The target is a co-chaperone DjlA N-terminal domain-containing protein from Cyanophyceae.

Target sequence: MLLFEKAKELLHYSENEQAQDEAIIDLLYLVMLSDKAIKLSEQDFVTDYVSSLDLPSKHSWEFYINAALPKVRTALQSQEKTEALLLDISDRLKHHNLRNLALEVVQELIQVDSTIAVEESALVEKIRQRFGF

Starting nanobody, numbered sequentially along the chain: QVQLQESGGGLVQPGGSLRLSCAASGSSRILLRMGWYRQVPGKERELVATITVNGRTKFADSARGRFTISRGNAKNTVYLQMNNLKPEDTAVYYCWSFSGSRASRETWGQGTQVTVSS

Predicted complex (target, then binder):
């Protein structure tokens, strides 16, 4: 990507948009890792979602995934820590349209291979309630 | 399989406007990105504009400032509003989509002709 084009992208990408993108990424990883089973189809979906975002060109999608994993793994150590991360995510996604989008993406993730874990279903319902649905 | 259906192409005079529409069907999967490419005979397809599921847009330099892109309420439709059209905008315009589905990660429409001439 040309340096001039990189500068244009940074001028149109705000800190709020970055925080919102990161919140949805955190949410996707929280759901995907909640059942301790690794599904390749879910990994592929999350990778495709992240790659489809128009993130600043200086950062690879791997940089953003690497930032999310330690946060999510810590959150999954207990119900209390999971609730704390969900509260933080909801604070970064205050607008109803963003919460609806986030929930739609999560629902697509858990349905990607027609197999839904009990842990994923329970967590999605908790997300729905916290987002006001 | 996702199927894309374009409409809105045609003949227009320089300085005129056209609105292209594209509707996706045949899949329940969320479309993570949609957009438009164009092709002049004998040349490769080139990006015109894309829009993400959360509404972020990207434009080719040739389109910036004259074209706008949007998605419909159901997120399965994309529109390209083309203003101040020039003869060099004459091309076949293809709808394009990207999904998280292994079966149809990238899908192209059949194309719609846009001709700008006096």
């Amino acid at each position: 990507m040309l340096l001039f084009e990189k500068a244009k992208e940074l001028l149109h990408y705000s800190e709020n948009e970055q925080a919102q993108d990161e919140a949805i990424i955190d949410l996707l990883y929280l759901v995907m890792l909640s059942d301790k089973a690794i599904k390749l189809s879910e990994q592929d979906f999350v990778t495709d979602y992240v790659s489809s975002l128009d993130l600043p060109s200086k950062h690879s999608w791997e940089f953003y995934i690497n930032a999310a994993l330690p946060k999510v793994r810590t959150a999954l150590q207990s119900q209390e820590k999971t609730e704390a991360l969900l509260l933080d995510i909801s604070d970064r996604l205050k607008h109803h349209n963003l919460r609806n989008l986030a929930l739609e993406v999560v629902q697509e993730l858990i349905q990607v291979d027609s197999t839904i874990a009990v842990e994923e279903s329970a967590l999605v319902e908790k997300i729905r309630q916290r987002f006001g649905f | 399989q996702v199927q894309l259906q374009e409409s809105g192409g045609g003949l227009v005079q320089p300085g005129g406007s056209l609105r292209l529409s594209c509707a996706a069907s045949g899949s329940s999967r969320i479309l993570l990105r949609m957009g438009w490419y164009r092709q002049v005979p004998g040349k490769e397809r080139e990006l015109v504009a894309t829009i993400t599921v959360n509404g972020r847009t990207k434009f080719a330099d040739s389109a910036r400032g004259r074209f706008t892109i949007s998605r419909g309420n159901a997120k399965n439709t994309v529109y390209l509003q083309m203003n101040n059209l020039k003869p060099e905008d004459t091309a076949v315009y293809y709808c394009w989509s990207f999904s998280g589905s292994r079966a149809s990660r990238e899908t192209w429409g059949q194309g719609t002709q846009v001709t700008v001439s006096s």

All structures and binding effects described here are computed predictions, not measurements.

What does Arg29→Phe do in the nanobody's CDR1? The arginine forms a salt bridge with target Glu108, lies against Val112 and hydrogen-bonds to its backbone. The substitution is predicted to be advantageous and gives the new working design. Phe29 makes no lasting contact, so any benefit probably comes from its neighbors rearranging: binder Ser28 now hydrogen-bonds to target Glu108, and binder Leu31 meets target Phe45.

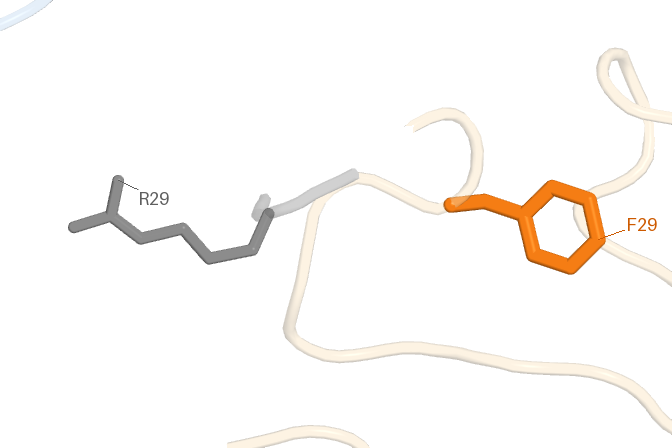
Arg29→Phe, old binder overlaid on the new pose, with no target residue near enough to draw; close-ups show old side chains gray, new ones orange and target residues blue. Only one of the repeated predictions is pictured each time, with dashes for its possible hydrogen bonds; the text follows the consensus of the predictions, so the two can differ.

How does Ser28→Thr fare next door, where the serine hydrogen-bonds to target Glu108? It is predicted to be tolerated, with no clear gain, so Ser28 stays. Threonine rests against Glu108 instead, and binder Ile30 reaches target Leu101, perhaps offsetting the lost bond.

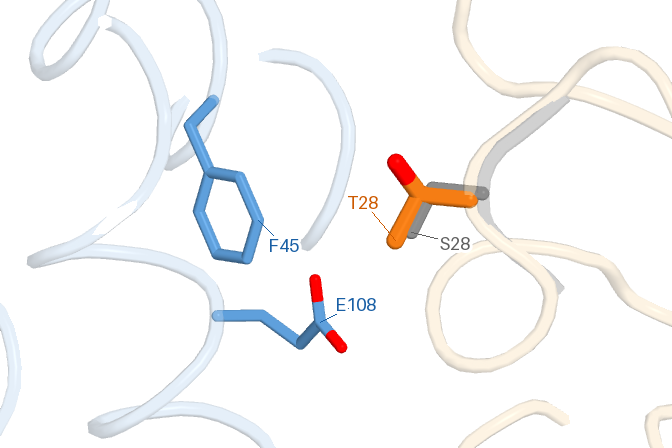
Ser28→Thr with target Phe45 and Glu108.

What about Leu31→Glu + Thr52→Met + Asn54→Phe, across CDR1 and CDR2? Leu31 contacts target Phe45, Tyr49 and Ser52, while Thr52 grazes target Asp54. Asn54 hydrogen-bonds to target Asp21 and Tyr49 and sits against Leu53 and Leu101. The combination is predicted to be severely damaging, leaving no reliable binding arrangement. Placing a charge beside aromatic rings and removing Asn54's polar group are both plausible causes, but this trial cannot separate them.

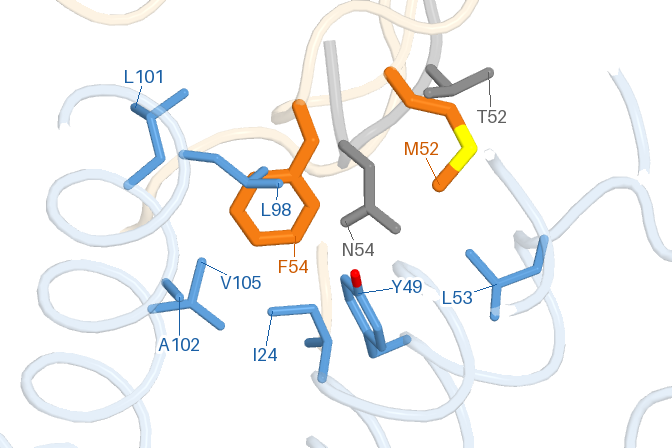
Asn54→Phe and Thr52→Met, with target residues including Tyr49, Leu53 and Leu101.

What follows from Leu32→Phe, at a CDR1 position that currently has no persistent target contact? This is predicted to be damaging. The ring finds no partner either, and binder Asn54 loses touch with target Leu101. The added bulk may disturb the neighboring loop.

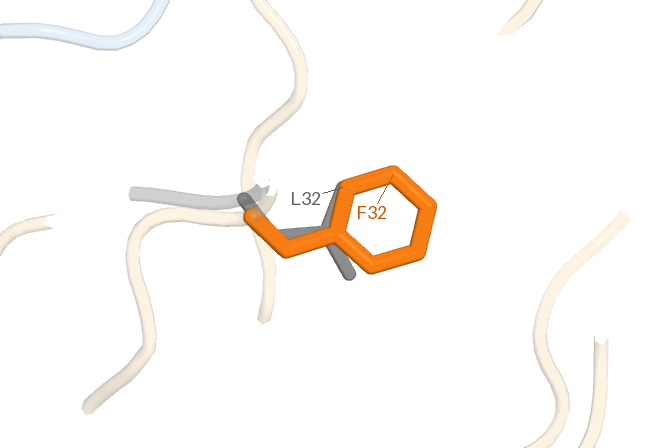
Leu32→Phe, with no target residue near enough to draw.

In CDR3, Gly100 only brushes target Asp48, Ser51 and Ser52, so what does Gly100→Val do? It is predicted to be damaging. Valine settles against Asp48 and Ser51, but binder Asn54 loses its hold on target Tyr49 and Leu101. A branched side chain here may gain local contact at the expense of the fit elsewhere.

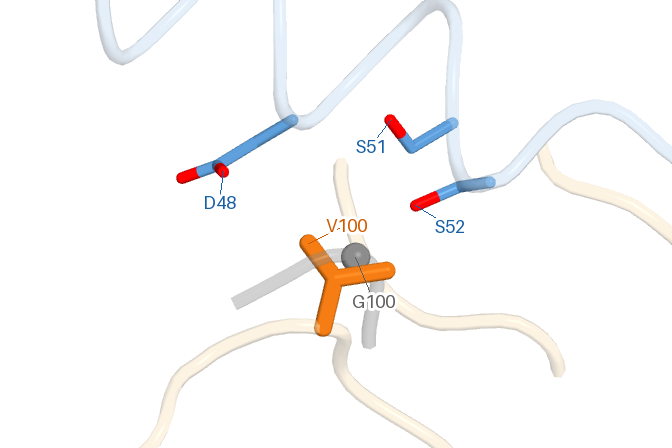
Gly100→Val with target Asp48, Ser51 and Ser52.

How does CDR1 respond to Phe29→Thr + Ile30→Leu + Arg33→Lys? Phe29 has no stable partner, Ile30 lies against target Val105 and Glu108, and Arg33 forms a salt bridge with target Asp54. Together they are predicted to be advantageous, and all three enter the working design.

The nanobody shifts. Thr29 skims Glu108, Leu30 keeps isoleucine's contacts and adds a backbone hydrogen bond to Glu108, and Lys33 retains the salt bridge while meeting target Ser52. Binder Leu32 now reaches target Asp48 and Tyr49, although Leu31 leaves the target's aromatic rings. The loop may simply sit better, but this trial credits no single substitution.

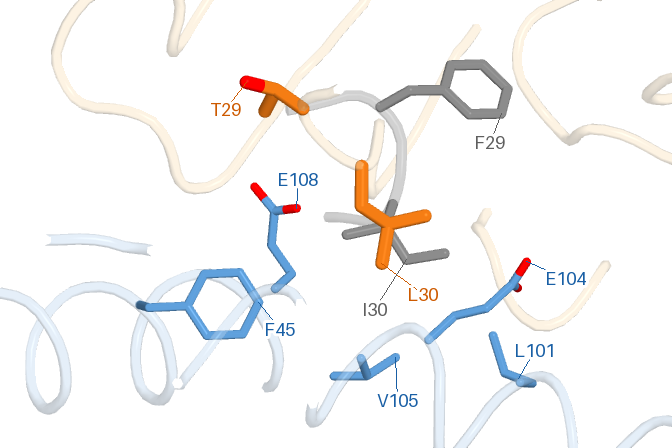
Ile30→Leu and Phe29→Thr, with target residues including Phe45, Val105 and Glu108.

What happens on reverting just one of these, Lys33→Arg? The lysine touches target Ser52 and pairs with Asp54. The reversal is predicted to be severely damaging, and no dependable complex emerges. Arginine served in earlier designs, so its broader tip may be a poor fit specifically for the remodelled loop.

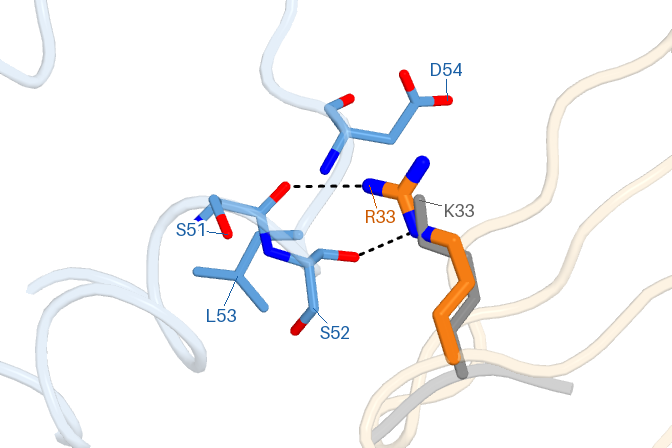
Lys33→Arg with target Ser51, Ser52, Leu53 and Asp54.

And the separate reversal Thr29→Phe, where threonine has only a glancing contact with target Glu108? A strongly damaging effect is predicted. The ring again finds no partner, and the nanobody shifts, losing Leu30's backbone bond to Glu108 and Leu32's contacts with target Asp48 and Tyr49. Phenylalanine was favored over arginine earlier, but threonine appears to suit this loop arrangement much better.

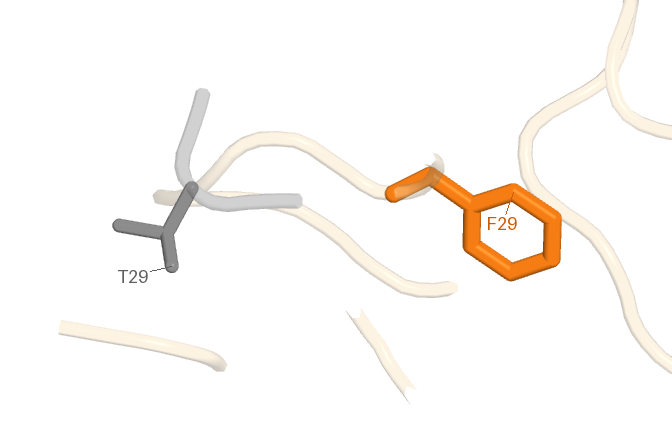
Thr29→Phe, old binder overlaid on the new pose, with no target residue near enough to draw.

What comes of Ser99→Leu in CDR3, where serine just grazes target Asp48? The change is predicted to be tolerated, and the working design keeps serine. Leucine makes equally little contact. Binder Arg105 loses its salt bridge to Asp48 while binder Ser101 gains hydrogen bonding to it, a trade that may roughly balance.

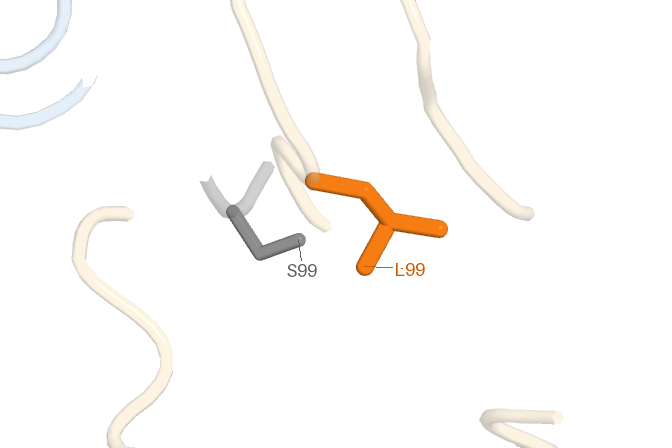
Ser99→Leu, old binder overlaid on the new pose, with no target residue near enough to draw.

Phe98 in CDR3 rests against target Asp48 and Ser52, so how does Phe98→Asn fare? It is predicted to be highly damaging. Asparagine holds neither contact, and framework Lys75 loses its salt bridge to target Glu104. Although this stretch of target helix is polar, it seems to favor the broad surface of a ring over a small amide.

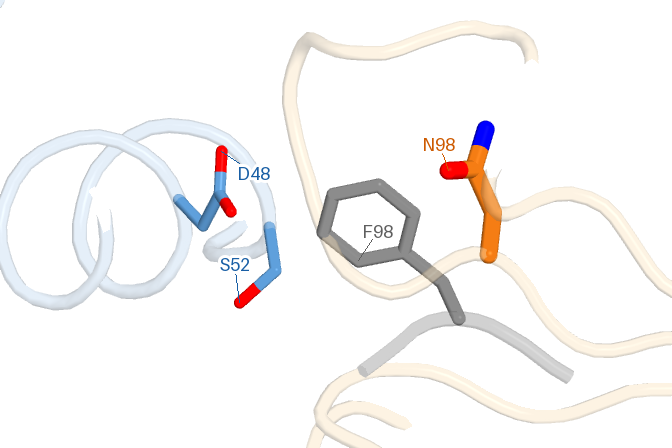
Phe98→Asn with target Asp48 and Ser52.

What is the effect of Arg56→Leu in CDR2? The arginine pairs with target Asp21, hydrogen-bonds to the backbone of Leu53 and touches Asp54. The prediction is that this is severely damaging. The nanobody adopts a different placement, with Leu56 merely skimming target Gln111. Leucine offers neither charge nor a side-chain hydrogen-bond donor, which likely removes an anchor.

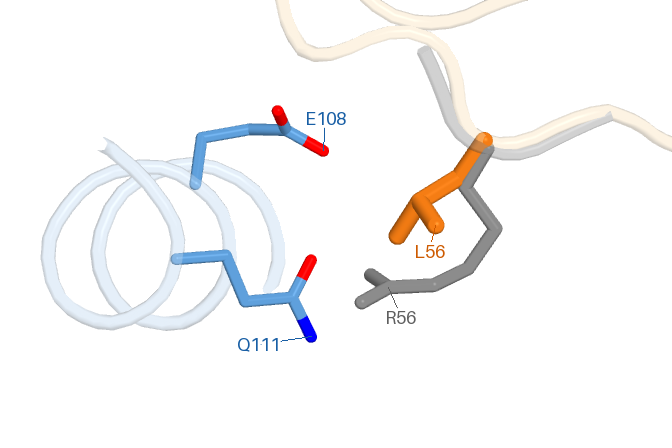
Arg56→Leu, old binder overlaid on the new pose, with target Glu108 and Gln111.

How about Arg105→Phe, at the CDR3 residue that forms a salt bridge with target Asp48? This is predicted to be very damaging. Phenylalanine makes no sustained contact. Unlike in the Ser99→Leu trial, no new bond to Asp48 compensates, which may explain the cost.

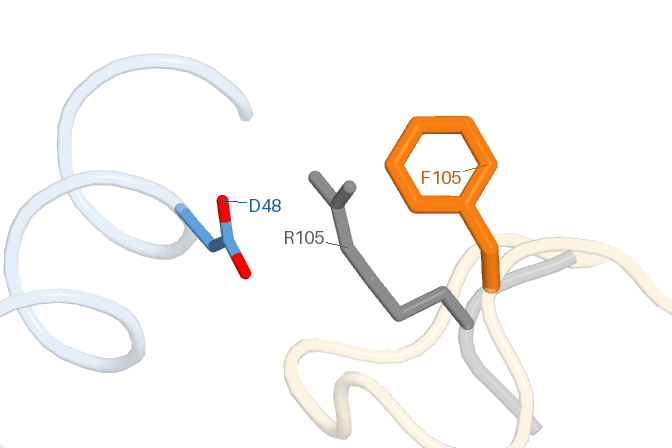
Arg105→Phe with target Asp48.

What does Asn54→Gln do in CDR2, where asparagine hydrogen-bonds to target Tyr49 and lies against Leu101? The substitution is predicted to be advantageous and joins the working design. Glutamine keeps both interactions, while binder Thr52 loses contact with target Asp54. The longer side chain may place its amide more comfortably, but the contacts do not explain the gain.

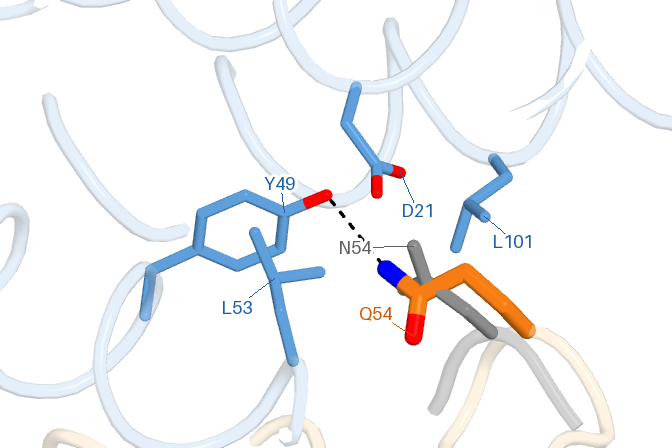
Asn54→Gln with target Asp21, Tyr49, Leu53 and Leu101.

With Gln54 in place, how does Arg56→Leu behave? The arginine now bridges to target Glu17 and Asp21 and still bonds to the Leu53 backbone. Once more, the change is predicted to be severely damaging. The nanobody docks differently, with Leu56 against target Val112, supporting the idea that arginine fixes its orientation.

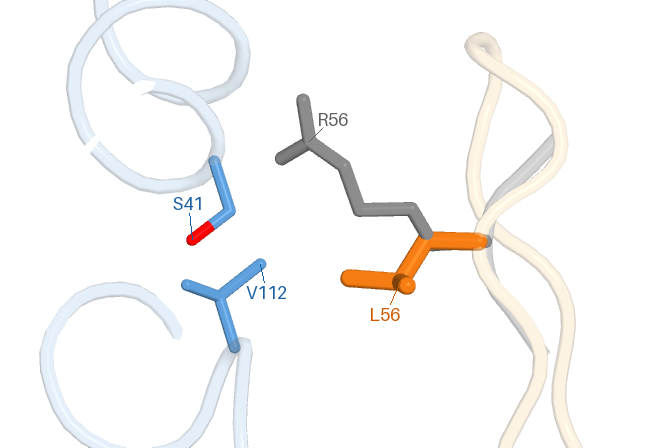
Arg56→Leu, old binder overlaid on the new pose, with target Ser41 and Val112.

What about Phe98→Ala, where the ring still covers target Asp48 and Ser52? A heavily damaging result is predicted. Alanine keeps neither contact, and the nanobody shifts. Binder Gln54 gains contacts, but binder Lys33 leaves target Ser52 and binder Lys75 parts from target Glu104. Being nonpolar is apparently insufficient without the ring's size and shape.

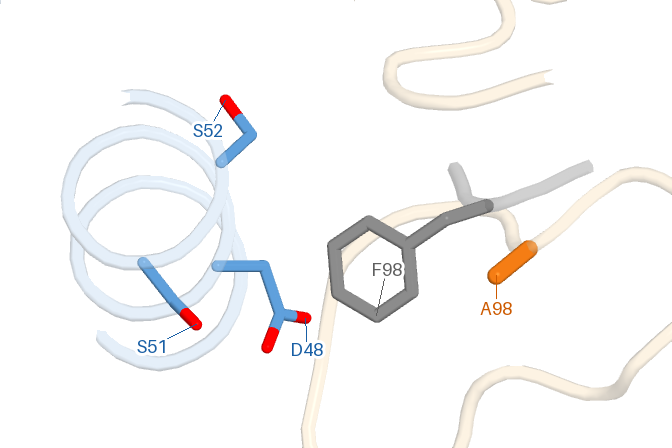
Phe98→Ala with target Asp48, Ser51 and Ser52.

How does Thr29→Val + Phe98→Glu + Arg105→Lys fare? Thr29 now hydrogen-bonds to target Glu108, Phe98 lies on target Asp48 and Ser52, and Arg105 pairs with Asp48. The set is predicted to be strongly damaging. Val29 only brushes Glu108 and Glu98 has no lasting contact, though Lys105 preserves the salt bridge. Given the earlier trials, losing the ring is a likely contributor, and glutamate may also repel Asp48, but neither effect is isolated.

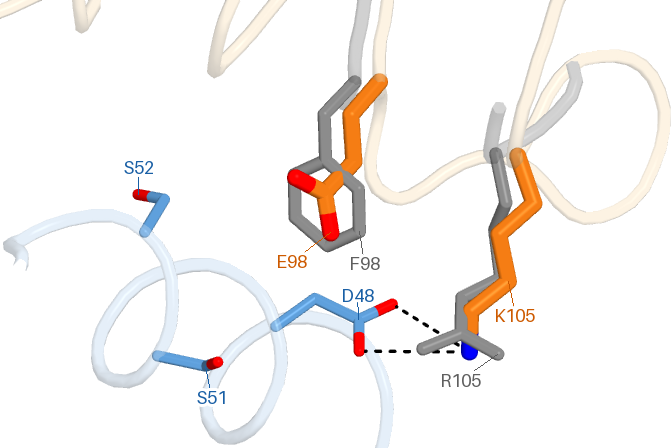
Phe98→Glu and Arg105→Lys with target Asp48, Ser51 and Ser52.

The best design overall carries Arg29→Thr + Ile30→Leu + Arg33→Lys + Asn54→Gln. It is predicted to be far better than the starting nanobody, with a confidently modelled interface.

Final sequence: QVQLQESGGGLVQPGGSLRLSCAASGSSTLLLKMGWYRQVPGKERELVATITVQGRTKFADSARGRFTISRGNAKNTVYLQMNNLKPEDTAVYYCWSFSGSRASRETWGQGTQVTVSS

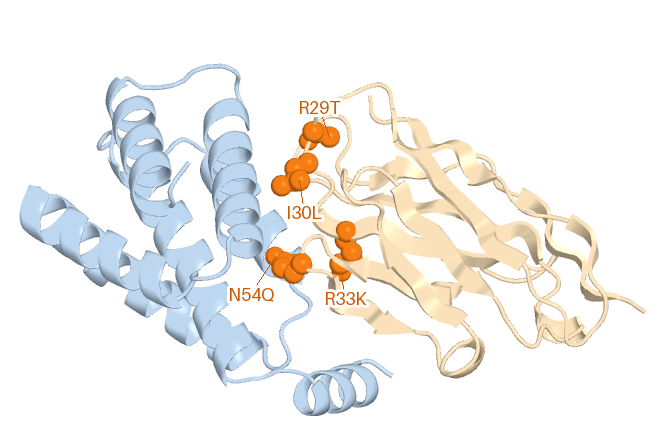
The final complex, with the target pale blue, the binder pale orange and side chains that differ from the start as orange spheres.

For this acidic target surface, the predictions favor well-placed positive charges: binder Arg56 at target Glu17 and Asp21, binder Arg105 at target Asp48, and binder Lys33 at target Asp54, where arginine is a poor substitute in the remodelled loop. Binder Arg102 and Lys75 also pair with target Asp44 and Glu104, though neither was varied.

Among these charges, the models favor an aromatic ring at binder position 98 over target Asp48 and Ser52, and glutamine at binder position 54 beside target Tyr49 and Leu101. In CDR1, they favor a small, polar threonine at 29 facing target Glu108, accompanied by Leu30 against target Val105, whose individual contribution is untested.

They disfavor hydrophobic replacements for binder Arg56 or Arg105, shrinking Phe98, and adding bulk at binder positions 32 or 100. Preferences at 29 and 33 appear to depend on the surrounding loop, so those residues are best chosen together with their neighbors.